Researcher: The target is a squalene cyclase N-terminal domain-containing protein from a marine sediment metagenome, possibly just one domain of it. The site is mostly helical, and the starting binder has 64 residues.

Target: MKALLDLLTERQRQSGMWSADHDDGHTSQDWDRFIRCRLDEFYSDNPGGGTTPERRRRELMIHIAALALAALEADDRGGLAMRT

Starting binder: QDPDQRAVQDAVALLRFLPQEDAERIRARLTERLGIPPEEIAKATDPEEARRYYRAFVEVLREM

Co-folded model of the target and the binder:
């Protein structure tokens, strides 16, 4: 269950930065943009010391999964996440 | 919204996206540990209660 623990840890970090009300206001296009932004950062950043390509990719996957979960939770609350 | 309540809501929401077998195992262990189902866990309004529920969720995941 390590993947699930990593996912919950990232969700807590994101929740410290953005409120549920803020998340509820994001449309599907906004969530797509957030995910695309993470992908762009991954491919454009020069990795620093102390990490490997595999670890960097795992972190990317965790961040994307946490964004997807946030979008689904916002949808469950009745927000705009599934509107185009 | 209370950060502790949101954390437990995030944890319970995760169950909807797991394979049914995994979600059922987690639900069973949470119910055994807390005496209430995950759907009631997500409704916690008291921050101390929410923190206790979240910790129990994390402990269940670590055991699996």
């Amino acid at each position: 269950m390590k993947a699930l623990l990593d996912l919950l840890t990232e969700r807590q970090r994101q929740s410290g930065m953005w409120s549920a009300d803020h998340d509820d206001g994001h449309t599907s296009q906004d969530w797509d943009r957030f995910i695309r932004c993470r992908l762009d950062e991954f491919y454009s950043d020069n990795p620093g010391g102390g990490t490997t390509p595999e670890r960097r990719r795992r972190e990317l996957m965790i961040h994307i999964a946490a964004l997807a979960l946030a979008a689904l939770e916002a949808d469950d609350r009745g927000g705009l996440a599934m509107r185009t | 919204q209370d950060p502790d309540q949101r954390a437990v809501q995030d944890a319970v929401a995760l169950l909807r996206f797991l394979p049914q077998e995994d979600a059922e195992r987690i639900r069973a262990r949470l119910t055994e540990r807390l005496g209430i189902p995950p759907e009631e866990i997500a409704k916690a309004t008291d921050p101390e209660e929410a923190r206790r529920y979240y910790r129990a969720f994390v402990e269940v995941l670590r055991e699996m």

How do they meet?

Modeller: All structures and binding effects here are computed, not measured. The binder's first and fourth helices cover a hydrophobic patch formed by the target's M1, L4, L5, L7, L8, L69 and L72. Beside it, binder R6, D10 and R16 form salt bridges with target D23, R11 and D76, respectively.

Researcher: Each candidate builds on the best design so far. Is L14V harmful or helpful to the complex?

Modeller: Helpful, by prediction, so it carries forward. In the first helix, leucine packs against target L4, L7 and L8, while valine keeps L7 and L8. Binder L18 gains target M1, though binder D10 loses a hydrogen bond to target S15 and binder F57 leaves target L8. The smaller side chain may let the surfaces settle together better.

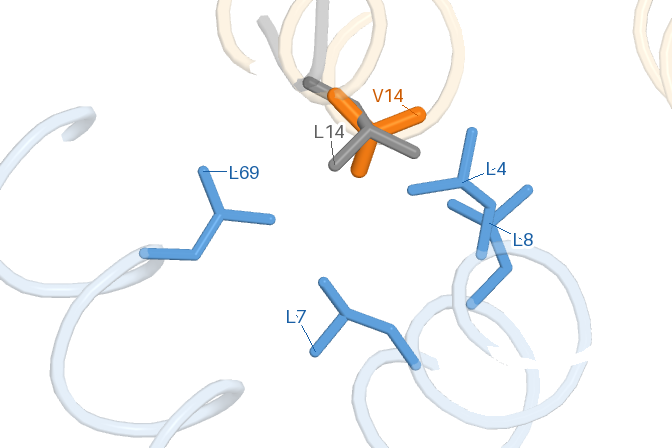
L14V beside target L4, L7, L8 and L69, with the old side chain gray, the new one orange and target residues blue. Only one of the repeated predictions is pictured each time, with dashes for its possible hydrogen bonds; the text goes by what most predictions agree on, which may be fewer bonds.

Researcher: Does Y54F reduce affinity for the target?

Modeller: Yes, predicted affinity falls. This fourth-helix ring still touches target Q12 and adds L8, but binder V14 loses target L7 and L8. Tyrosine's hydroxyl may suit the polar edge around Q12 better.

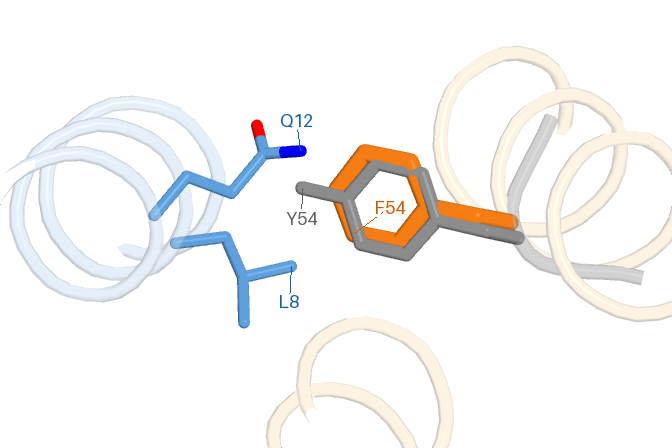
Y54F with target L8 and Q12.

Researcher: Characterise the outcome of F17Y/Y54W/L61T.

Modeller: Predicted binding is severely impaired, and no reliable complex emerges. Previously, first-helix F17 touches target L69, while fourth-helix Y54 touches Q12 and L61 covers M1, L4 and L5. Adding polar groups against hydrophobic residues could be costly, but no single replacement can be blamed.

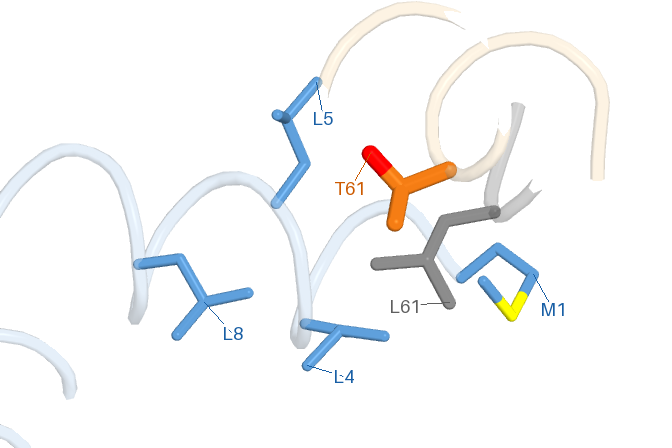
L61T with target M1, L4, L5 and L8.

Researcher: Is E49A/R55E/V58L deleterious to binding?

Modeller: No, it is predicted to be advantageous, and all three carry forward. Within the fourth helix, positions 49 and 55 have no lasting target contact before or after. Leucine at 58 rests against target L5, which valine only grazes. Binder F57 regains target L8, although a few first-helix contacts lapse. Longer reach at 58 is a plausible explanation, but it is not isolated.

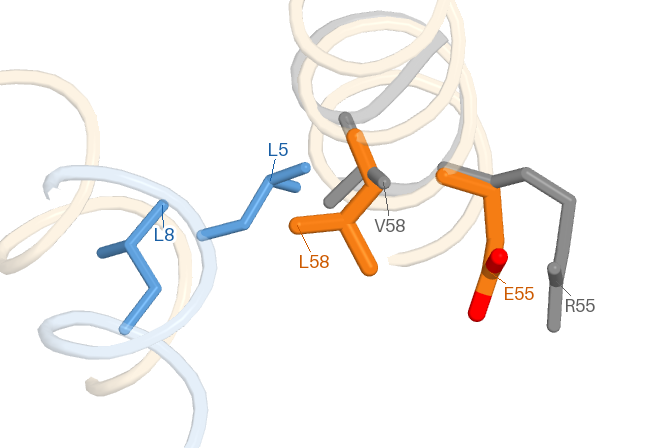
V58L and R55E with target L5 and L8.

Researcher: What happens to binding with V14M?

Modeller: It likely goes down. Valine now contacts target L4 and L8, and methionine adds L7. Since leucine also trails valine here, I infer that a compact side chain fits better, even if longer ones touch more.

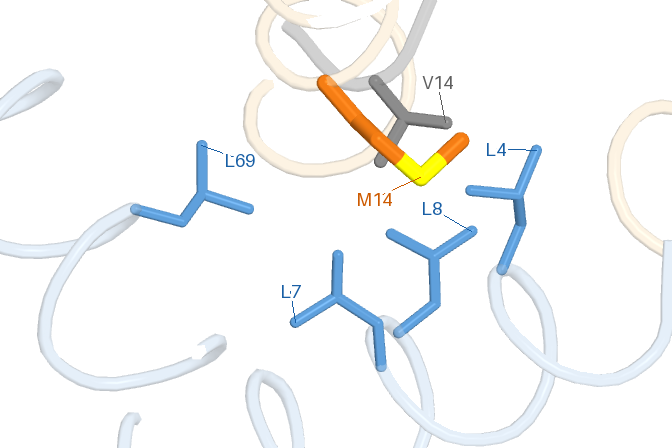
V14M with target L4, L7, L8 and L69.

Researcher: Is P37A harmful or helpful?

Modeller: Roughly neutral in the prediction, and it is not kept. Neither proline nor alanine in this binder loop makes sustained contact with the target.

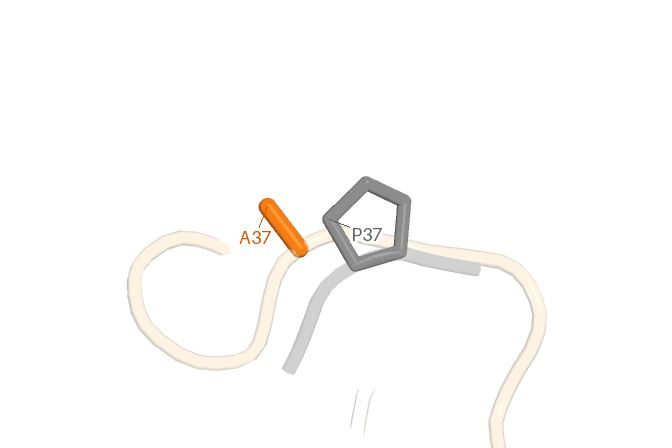
P37A, with no target residue near enough to draw.

Researcher: Does D10N reduce affinity?

Modeller: Yes, predicted affinity drops sharply. The first-helix aspartate packs against target R11 and forms a salt bridge with it, despite the like charge of target E73 nearby. Neutral asparagine instead hydrogen-bonds to target Q12 and S15, and binder L58 loses target L5. The new bonds apparently cannot replace the charge pair.

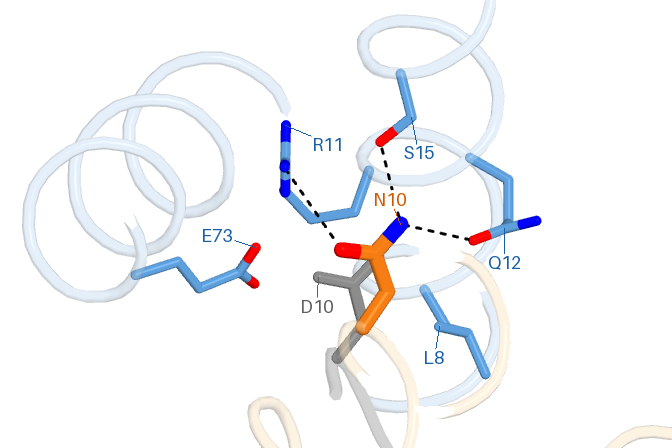
D10N with target L8, R11, Q12, S15 and E73.

Researcher: Characterise the outcome of Y54W.

Modeller: Impaired binding is predicted. Tryptophan keeps target Q12 and reaches L8, but binder V14 loses target L4 and binder L58 loses target L5. Like phenylalanine, it lacks the hydroxyl and gains L8 while packing elsewhere suffers, suggesting that tyrosine seats the binder better.

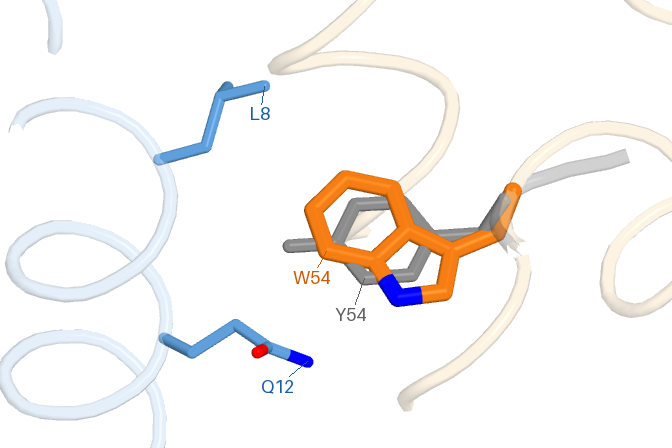
Y54W with target L8 and Q12.

Researcher: Is I26T deleterious?

Modeller: Yes, according to the prediction. Either residue in the second helix only brushes target M1. The first helix gains contacts, but binder F57 and L58 lose target L8 and L5. A smaller, polar side chain might disturb how the binder's helices support each other.

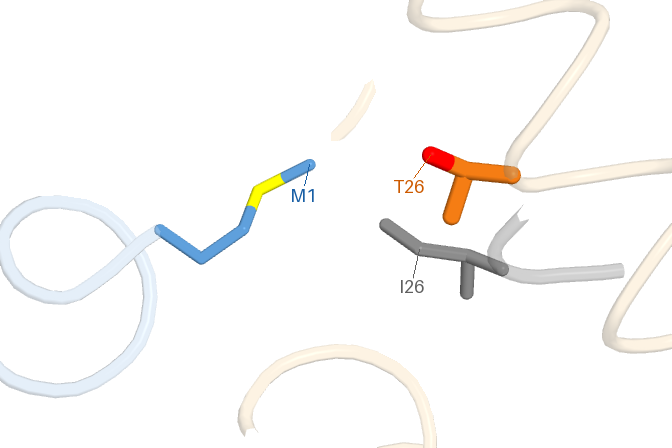
I26T with target M1.

Researcher: What happens to binding with R62E?

Modeller: It likely stays put, so arginine remains. Both fourth-helix side chains lie against target L5. That contact probably uses their carbon stems, leaving the charge unimportant.

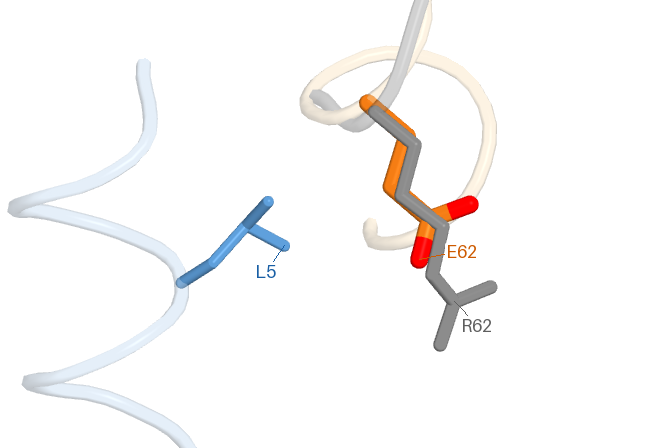
R62E with target L5.

Researcher: Is Q9R/I36V/L58V harmful or helpful?

Modeller: Harmful, as modelled. First-helix Q9 skims target E73 and R77, whereas arginine skims only E73. Loop position 36 stays clear of the target. Valine at 58 largely gives up target L5, which fits a preference for leucine, though the other replacements may contribute.

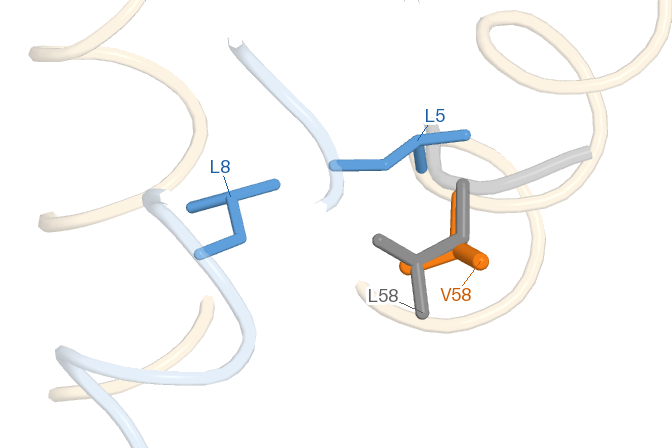
L58V with target L5 and L8.

Researcher: Does D10E/L18V/D22N reduce affinity?

Modeller: Yes, predicted affinity falls steeply, with no dependable binding arrangement. Beforehand, binder D10 pairs with target R11, loop residue L18 contacts target L4, and second-helix D22 grazes target M1. Lengthening the acid or shortening the leucine could spoil the fit, but their effects cannot be separated.

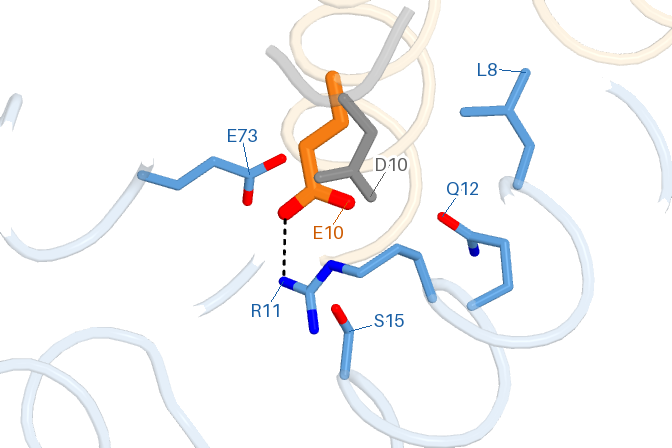
D10E with target L8, R11, Q12, S15 and E73.

Researcher: Characterise the outcome of R6G/A11G/A13F.

Modeller: Binding is predicted to be greatly impaired, and the model finds no convincing placement. Binder R6 normally bridges to target D23, hydrogen-bonds to the W18 backbone and packs against S15 and A20. Binder A11 grazes target L8, and A13 sits against target E73. Glycines remove side chains and may loosen the first helix, while phenylalanine may crowd E73.

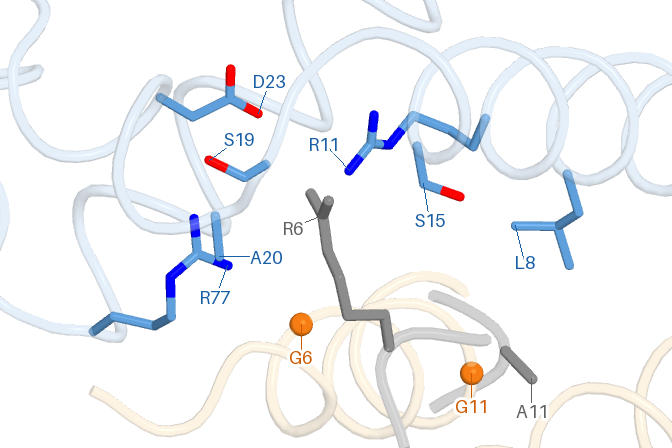
R6G and A11G with target L8, R11, S15, S19, A20, D23 and R77.

Researcher: Is F17R/L18I/R62Y deleterious?

Modeller: Yes, strongly so in the prediction, which leaves the complex unresolved. Originally, binder F17 covers target L69 and L72, L18 meets L4, and R62 meets L5. A charge among leucines looks unfavorable, although the other replacements also reshape contacting side chains.

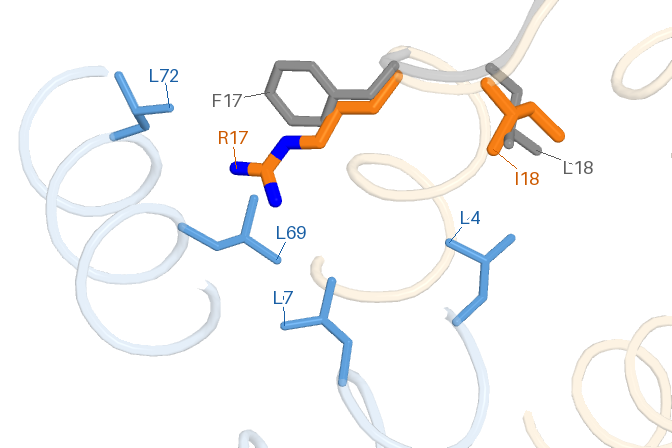
F17R and L18I, overlaid on the earlier design's pose, with target L4, L7, L69 and L72.

Researcher: What happens to binding with R6H/D10K/L61W?

Modeller: It likely goes down a long way, and no trustworthy pose appears. Histidine may not reach target D23 as arginine does, lysine puts positive charge by target R11, and tryptophan adds bulk where leucine fits target M1, L4 and L5. Any of these could matter.

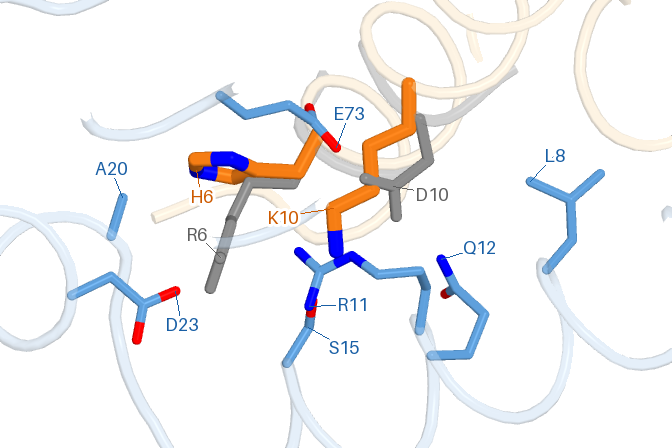
R6H and D10K, overlaid on the earlier design's pose, with target L8, R11, Q12, S15, A20, D23 and E73.

Researcher: Is Q1M harmful or helpful?

Modeller: It is predicted to help and carries forward. At the binder's N-terminus, glutamine lightly touches target A20, and methionine also brushes R77. Such faint contacts do not really explain the gain.

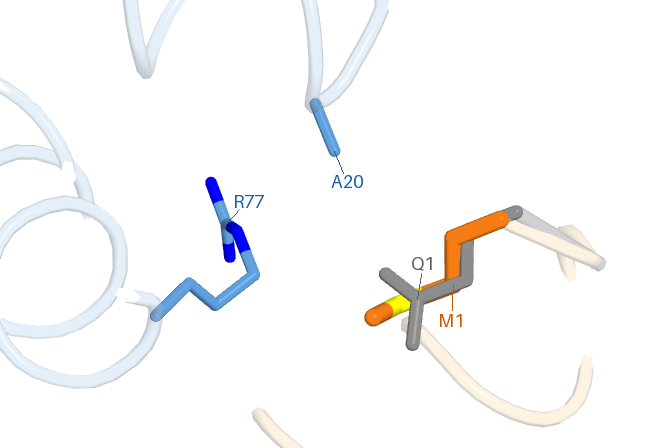
Q1M with target A20 and R77.

Researcher: Does D2S/I41M/Y54F reduce affinity?

Modeller: Yes, computed affinity decreases. Loop position 2 and third-helix position 41 have no persistent target contacts either way. Phenylalanine at 54 again adds target L8 to Q12, while binder F17 loses target L72. This agrees with Y54F alone, without clearing the other replacements.

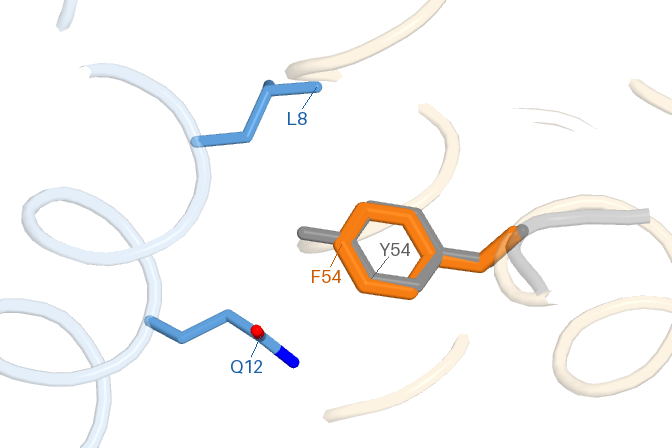
Y54F with target L8 and Q12.

Researcher: Characterise the outcome of T31K.

Modeller: Predicted binding is essentially unchanged, so threonine stays. Neither residue at this second-helix position engages the target.

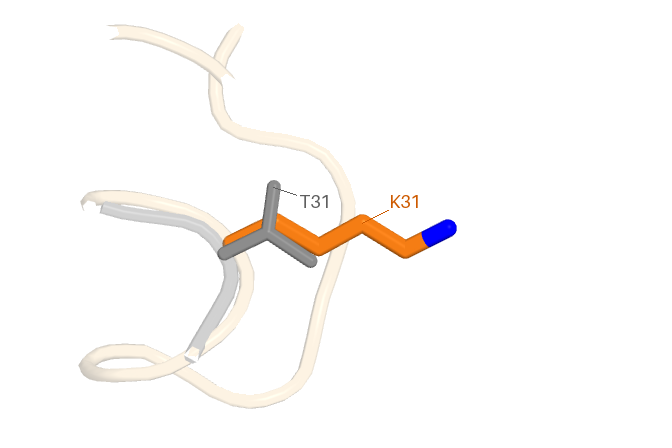
T31K, with no target residue close enough to show.

Researcher: Is A7T deleterious?

Modeller: Yes, the predicted loss is large. First-helix alanine just grazes target Q12, whereas threonine presses against it. The branched side chain may crowd this spot or weaken the helix, though the contacts do not establish why.

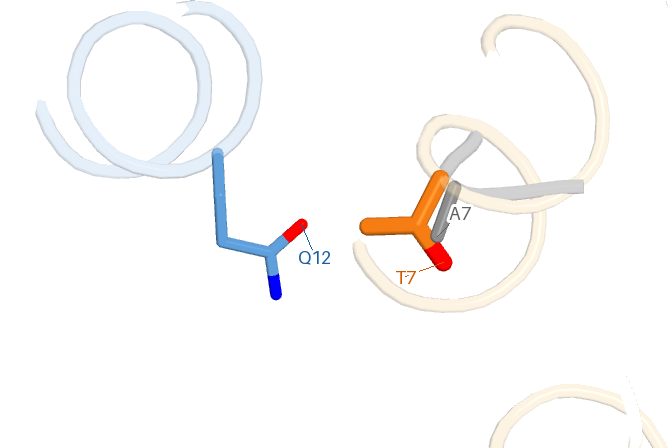
A7T with target Q12.

Researcher: Which design is best overall?

Modeller: The one carrying Q1M/L14V/E49A/R55E/V58L. It is predicted to bind far better than the start, with a confidently modelled interface.

Final binder: MDPDQRAVQDAVAVLRFLPQEDAERIRARLTERLGIPPEEIAKATDPEAARRYYEAFLEVLREM

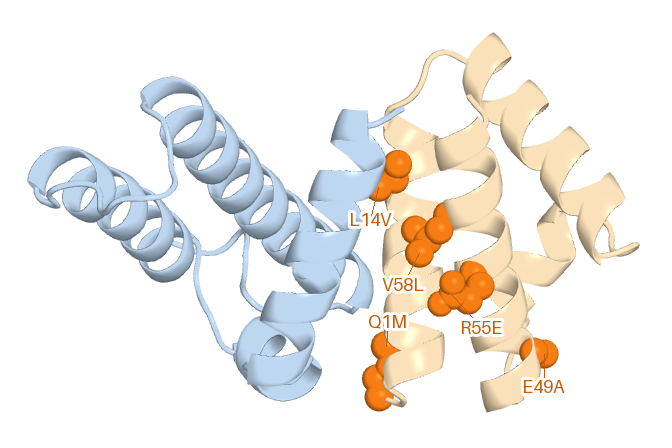
The final complex, with the target pale blue, the binder pale orange and side chains that differ from the start as orange spheres.

Researcher: What does this target want from a binder?

Modeller: The predictions favor well-fitted hydrophobic side chains over the target's leucines. That means compact valine at binder 14 against L4 and L8, and probably leucine at 58 against L5. The best design also keeps binder F17 on L69 and L72, L18 on L4, F57 on L8, and L61 on M1, L4 and L5.

At the polar edge, they favor aspartate at binder 10 for target R11 and tyrosine at 54 beside target Q12. Binder R6 and R16 keep their salt bridges to target D23 and D76, though neither is tested alone. Binder A7, I26 and the new M1 are preferred despite little direct contact, while positions 31, 37 and 62 tolerate the replacements tried.

The predictions argue against neutralising binder D10, enlarging 7 or 14, or swapping the ring at 54. Less certainly, they discourage polar groups at 17 and 61. Extra contacts alone do not make a better design here.